Side-chain swaps in a nanobody against a Streptomyces LuxR-related regulator

The target was a LuxR C-terminal-related transcriptional regulator from an unclassified Streptomyces, possibly one domain of it.

Target sequence: MTSQTTALMTDRARVIIEHLARGDLRKETARILGIAESSLYREIATTCRKLDIPVRTAAAVNTALSKQLITLPPGEPVDLTKAQIDVLRLIAAGRGTSEIAAMYGIAPDTVRYHVGRIRKALGARHRAHAVALGWQRGILGPSEKPPSSSAPAAPPAG

Starting nanobody, numbered sequentially along the chain: QVQLVESGGGLVQAGGSLRLSCAASGSTVSFNYMGWYRQAPGKERELVAAILAVGDSTYYADSVKGRFTISRDNAKNTVYLQMNSLKPEDTAVYYCAAFDSSTARSYWGQGTQVTVSS

Computed backbone of the complex, before any changes:
Amino acid sequence: MTSQTTALMTDRARVIIEHLARGDLRKETARILGIAESSLYREIATTCRKLDIPVRTAAAVNTALSKQLITLPPGEPVDLTKAQIDVLRLIAAGRGTSEIAAMYGIAPDTVRYHVGRIRKALGARHRAHAVALGWQRGILGPSEKPPSSSAPAAPPAG
Amino acid sequence: QVQLVESGGGLVQAGGSLRLSCAASGSTVSFNYMGWYRQAPGKERELVAAILAVGDSTYYADSVKGRFTISRDNAKNTVYLQMNSLKPEDTAVYYCAAFDSSTARSYWGQGTQVTVSS
């Protein structure tokens, strides 16, 4: 890659993002690299600011894959509903639970329910991992449409 | 309406080569994921190789690594599978597949038979 790619993301930030994309937790990634969790978060925050994206690990993973700053091999497709794909796209854009809830006019617990379903379907350990798995399966990618305005269904009682 | 059309299958002796092609028609949208699956009689369909639009990242089943190569031509919405050093156990119907995230739909070709004789 060119020197412009290096200017967008340091080697340390790239390694951190690669670990998160593979499903490693923030605490475990920090331990593997021999740094404090606060240093890991600072690296992510600096990178997100340089890329002009929300300071969230999911957004960092999404943008790193989109700009080919990291790569992952394809996995087998997993069927998600259109509503689940839309929620995953919002997570990849760096939208938090409260923000997604406000956008759809639904309770935050309803958003958490749908995120849980998405994570289970993908086998994701956390939201940033779900984004990475989405790229590997072609659910996310350069040929995406804007998220739907339709709210996801309420979870079943009980 | 998207259609996937496979070609290039046939009968070949063990050790031989075939090149499969799969062309997508009816849409100008590039797929984020395209892949080749195969199904032998009495067996479940299995993923053989896949390729992502981003970075041309690839995956290969262990049974075909080093022998098969997947590639794509994004301008033509076409995916290829170069199959070298073919073995009788590679005998199957090979299917092209693509996932369109905009419609949340998978598309499948009709399949092309590959038969490898000993």

All structures and statements about binding here come from computed predictions, and none was measured.

The first mutant, S102T, added a methyl group to Ser102 in the nanobody's CDR3, a residue that only grazed the target's Lys82 and Arg89. Predicted affinity decreased sharply. The mutant could not be placed reliably on the target, and the serine's faint contacts did not explain so large an effect.

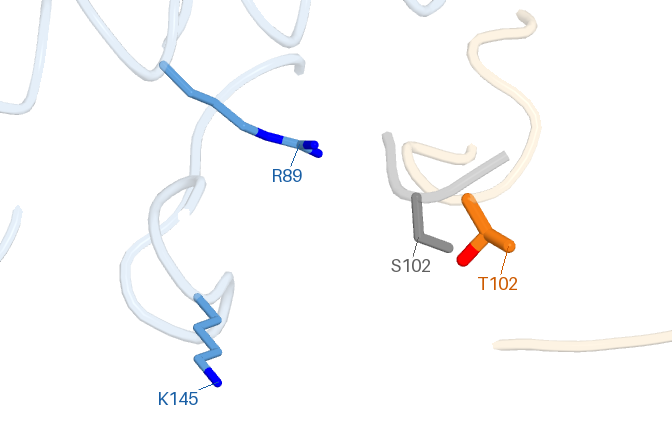
S102T beside target Arg89 and Lys145, with the old side chain gray, the new one orange and the target's residues blue. Here and below, any dashes link polar atoms that lie close in one sampled model; the description keeps to bonds found in a majority of the models.

N32V/S101H altered two loops. In CDR1, Asn32 hydrogen-bonded to the backbone of target Gly138 and Ser143 and lay against Gly138 and Gly141, while Ser101 in CDR3 touched target Ile139. This mutant scored far below the starting design, with no dependable binding geometry. Valine cannot make an amide's hydrogen bonds and histidine needs more room than serine, so either swap could have been responsible.

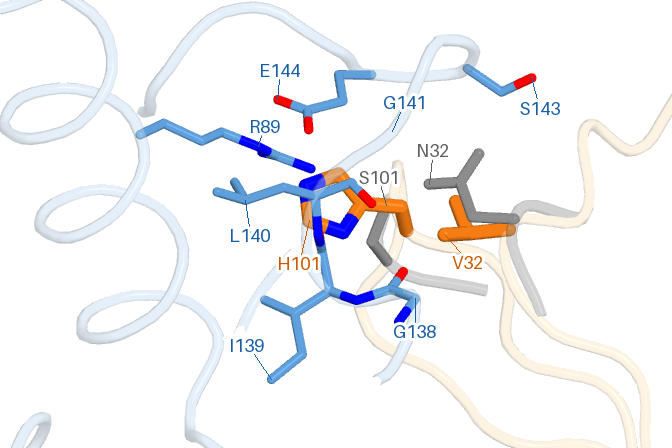
N32V/S101H laid onto the earlier design's pose, near target Arg89, Gly138, Ile139 and Ser143.

A50W/G55N enlarged two CDR2 residues: Ala50, which rested on target Pro74, and Gly55, which brushed target Gln68. The modelled interaction became much weaker, and the complex had no well-defined arrangement. An indole may not fit where a methyl group met the proline, although losing the flexibility of Gly55 could also have mattered.

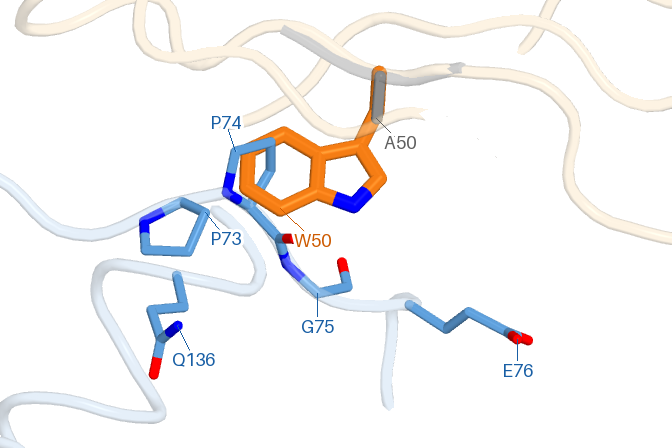
A50W laid onto the earlier design's pose, among target Pro73, Pro74, Gly75, Glu76 and Gln136.

Y59G/F99R removed two aromatic rings. Tyr59 in CDR2 had lain against target Pro74, and Phe99 in CDR3 against target Ile85, Gly138 and Ile139. Predicted affinity increased greatly, making this the best design so far. Arg99 kept the contacts with Gly138 and Ile139, formed a salt bridge with target Asp79, and hydrogen-bonded to the backbone of target Val78 and Arg137. Gly59 hardly reached Pro74.

The surroundings adjusted too. The nanobody's Tyr37 met target Pro77, the Ser102 backbone bonded to target Arg89, Ala104 moved from target Lys82 to Ile85, and Ser101 left Ile139. Arginine plausibly suited this site because its aliphatic stem could pack while its charged tip reached a carboxylate and backbone oxygens, but neither swap was tested alone.

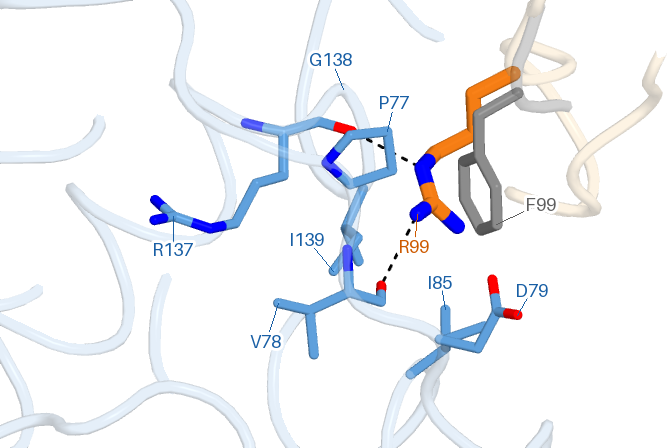
F99R with target Val78, Asp79, Ile85, Arg137, Gly138 and Ile139.

Starting from that design, G59P/S106Q replaced Gly59, at the fringe of target Pro74, and CDR3's Ser106, then hydrogen-bonded to target Asp79. The mutant scored well below its parent. Pro59 lay against target Pro73 and Pro74, and Gln106 against Pro77, but the bond to Asp79 was gone. So were the contacts of nanobody Asn32 with Gly141 and Leu47 with Glu76, along with the hydrogen bond from Ser57 to the target's Leu72 backbone. Such scattered losses suggested a shift in docking, perhaps because proline strained the strand following the CDR2 turn.

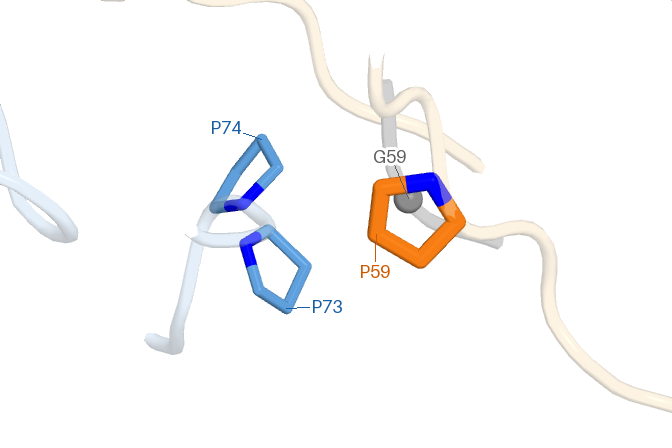
G59P next to target Pro73 and Pro74.

S101Y put an aromatic ring on Ser101, whose backbone now hydrogen-bonded to target Arg89. A large decrease in predicted affinity followed. Tyr101 preserved that bond and added contacts with target Leu140, Pro142 and Ser143, so the contacts alone did not account for the result. As the earlier histidine mutant had hinted, a bulky residue here may crowd the loop against the target.

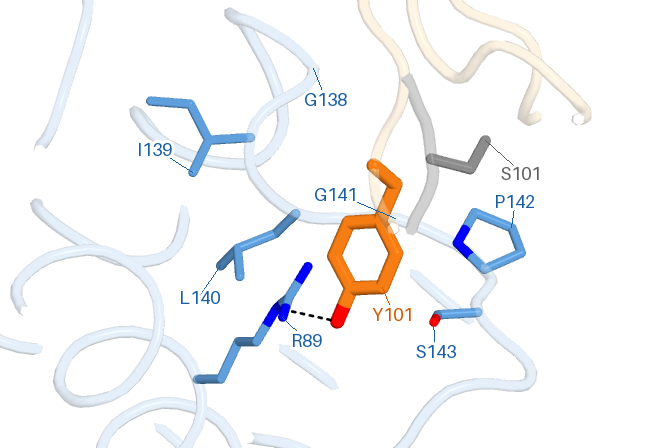
S101Y with target Arg89 and the stretch from Gly138 to Ser143.

In L52N, an amide replaced the CDR2 leucine that nestled against target Pro74 and Gln136. The modelled interaction was far weaker, and no trustworthy complex emerged. Since the two side chains are similar in size, polarity was the likely problem: asparagine is costly to strip of water, and a proline ring offers it no hydrogen bond in return.

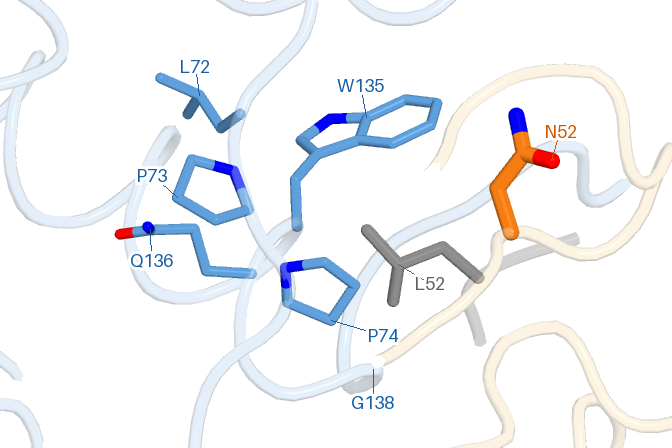
L52N near target Leu72, Pro74, Trp135 and Gln136.

S101G/S102I changed the neighboring CDR3 serines, both of which bonded to target Arg89 through their backbones. It scored above the best design so far and took its place. Both bonds survived, as main-chain bonds can when side chains change, and Ile102 gained a contact with target Lys145. Isoleucine may have found a nonpolar partner in the lysine's methylene chain, while glycine may have let the loop settle more closely. Their separate contributions were unresolved.

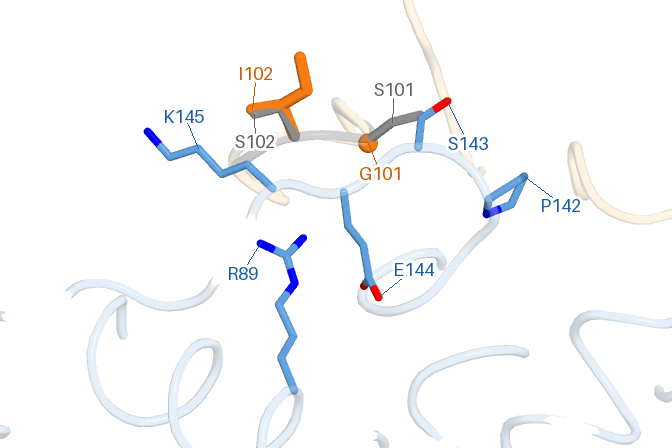
S101G/S102I beside target Arg89 and the stretch from Pro142 to Lys145.

The next mutant, V54W, enlarged a CDR2 valine that sat against target Gln68 and Trp135. Predicted affinity fell steeply. Trp54 still touched Gln68 but traded Trp135 for target Pro142. The nanobody's Asn32 gained a hydrogen bond to Ser143, while Gly101 lost its bond to Arg89. The indole was probably too large for the valine's niche and disturbed the fit as far away as CDR3.

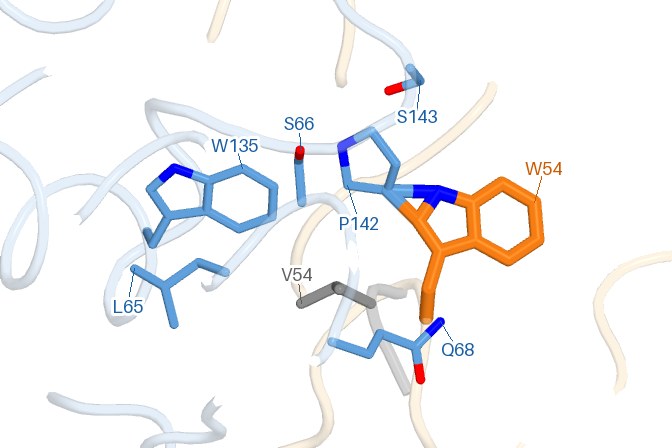
V54W among target Leu65, Gln68, Trp135 and Pro142.

T58D introduced a negative charge at Thr58, a CDR2 residue that only skimmed target Pro73 and Pro74. The modelled interaction got weaker. Asp58 was just as peripheral, so the contacts gave no explanation. Aspartate's lower preference for a β-strand, or repulsion from the target's nearby acidic residues, may have contributed.

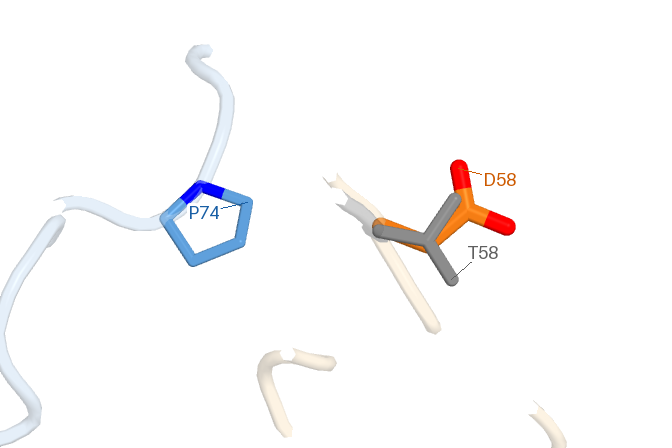
T58D beside target Pro74.

S30I/I102S exchanged residue types between two loops. Ser30 in CDR1 had no consistent contact at this stage, whereas Ile102 touched target Lys145 and bonded through its backbone to Arg89. The mutant scored below the best design so far. Ile30 found no steady partner, and Ser102 kept the backbone bond but lost Lys145. This supported a role for nonpolar packing at position 102, although an exposed isoleucine at position 30 could have carried its own cost.

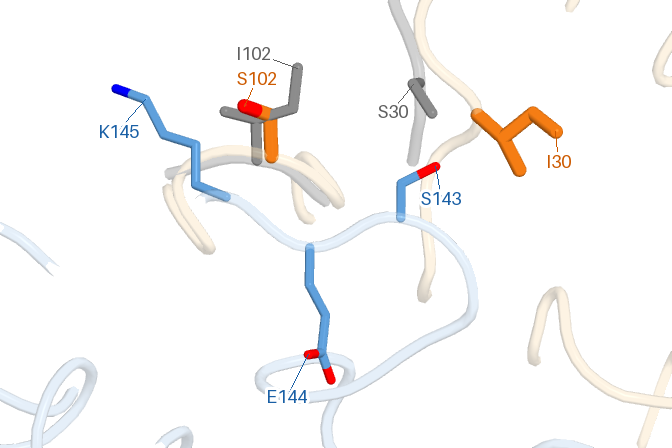
S30I/I102S, with target Ser143, Glu144 and Lys145 drawn.

S106L replaced Ser106, which by now made only glancing contact with target Asp79. Predicted affinity increased, and this mutant became the best design so far. Leu106 lay against target Pro77, and as the only swap it could be credited with the gain. It probably helped by covering the proline ring with a nonpolar surface. Glutamine had reached the same ring earlier, but with a polar tip and alongside G59P.

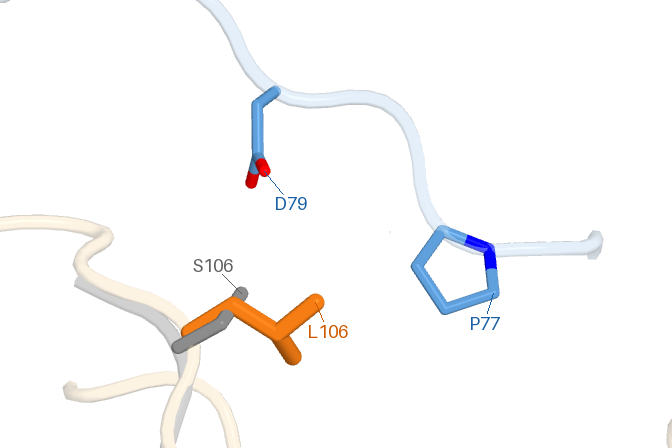
S106L with target Pro77 and Asp79.

I102P/A104G changed two CDR3 residues. Ile102 touched target Lys145 and bonded through its backbone to Arg89 and the Ser143 main chain, while Ala104 rested on target Ile85 and Ile139. The modelled interaction was essentially unchanged, and the swaps were not kept. Pro102 retained the Arg89 bond, lay against Ser143 and Lys145, and made a main-chain bond with Lys145 in place of Ser143. Gly104 only brushed Ile85 and Arg89. Either the alanine's packing mattered little or the proline compensated for its loss.

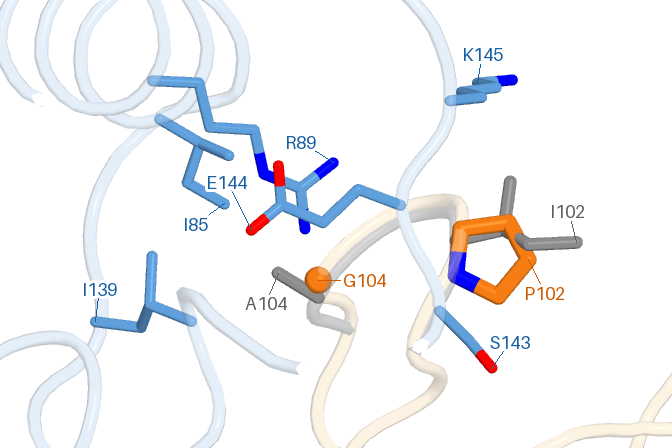
I102P/A104G with target Ile85, Arg89, Ile139, Ser143 and Lys145.

I102P was then made alone, replacing the same isoleucine beside target Arg89, Ser143 and Lys145. It scored about level with the best design so far, which stayed in place. Pro102 again bonded to Arg89 and touched Ser143 and Lys145, but lacked the main-chain bond to Ser143, as might be expected of a residue without an amide hydrogen. Its ring apparently packed well enough to substitute for isoleucine. The similar result with and without A104G implied that the alanine's methyl group added little in this setting.

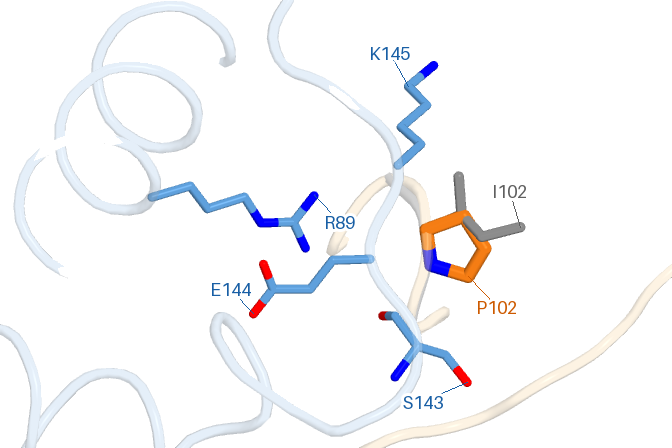
I102P near target Arg89, Ser143, Glu144 and Lys145.

N32E/L106I replaced Asn32, still bonded to the backbone of target Gly138 and Ser143, and Leu106, which covered target Pro77. Predicted affinity decreased markedly. Glu32 touched Gly138, Gly141 and Pro142 and hydrogen-bonded to Ser143, but lost the bond to Gly138, and Ile106 only grazed Pro77 and Asp79. The nanobody's Ser30 gained a bond to Ser143, while Ile102 lost its main-chain bond there. A carboxylate cannot donate a hydrogen bond to a backbone oxygen, and isoleucine branches closer to the main chain than leucine, so both swaps had plausible costs.

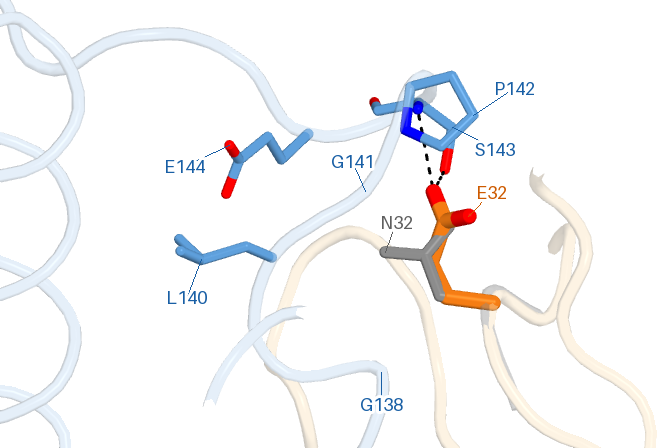
N32E with target Gly138 and the stretch from Leu140 to Glu144.

The best design overall carried Y59G/F99R/S101G/S102I/S106L. It scored far above the starting nanobody, and its interface was predicted with confidence.

Final sequence: QVQLVESGGGLVQAGGSLRLSCAASGSTVSFNYMGWYRQAPGKERELVAAILAVGDSTGYADSVKGRFTISRDNAKNTVYLQMNSLKPEDTAVYYCAARDGITARLYWGQGTQVTVSS

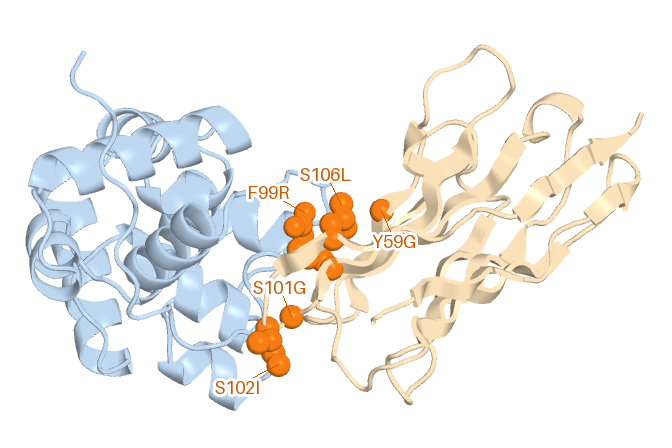
The whole final complex, with the target pale blue, the nanobody pale orange and side chains that differ from the start as orange spheres.

On this target, the predictions favored nonpolar cover for the proline-rich loop. The nanobody's Ala50 and Leu52 met target Pro74, its Tyr33, Tyr37 and Leu106 met Pro77, and its Leu47 met Glu76, with the compact Val54 nearby against Gln68 and Trp135. Polar anchors lay mostly on the target's backbone, where Ser57 bonded to Leu72, Tyr33 to Gly75, and the amide of Asn32 to Gly138 and Ser143. The long, positive Arg99, introduced together with Gly59, joined backbone bonds to a salt bridge with target Asp79. Further along CDR3, the predictions favored a very small residue at 101 and isoleucine or proline at 102, leaving the main chain free to bond to target Arg89 while residue 102 lay against Lys145.

Predicted binding suffered with large rings at nanobody positions 54 and 101, a polar amide at 52, aspartate at 58 and, in the starting design, threonine at 102. Tryptophan at 50, proline at 59, replacements for Asn32 and isoleucine at 106 also appeared unfavorable, though each was seen only with a second swap.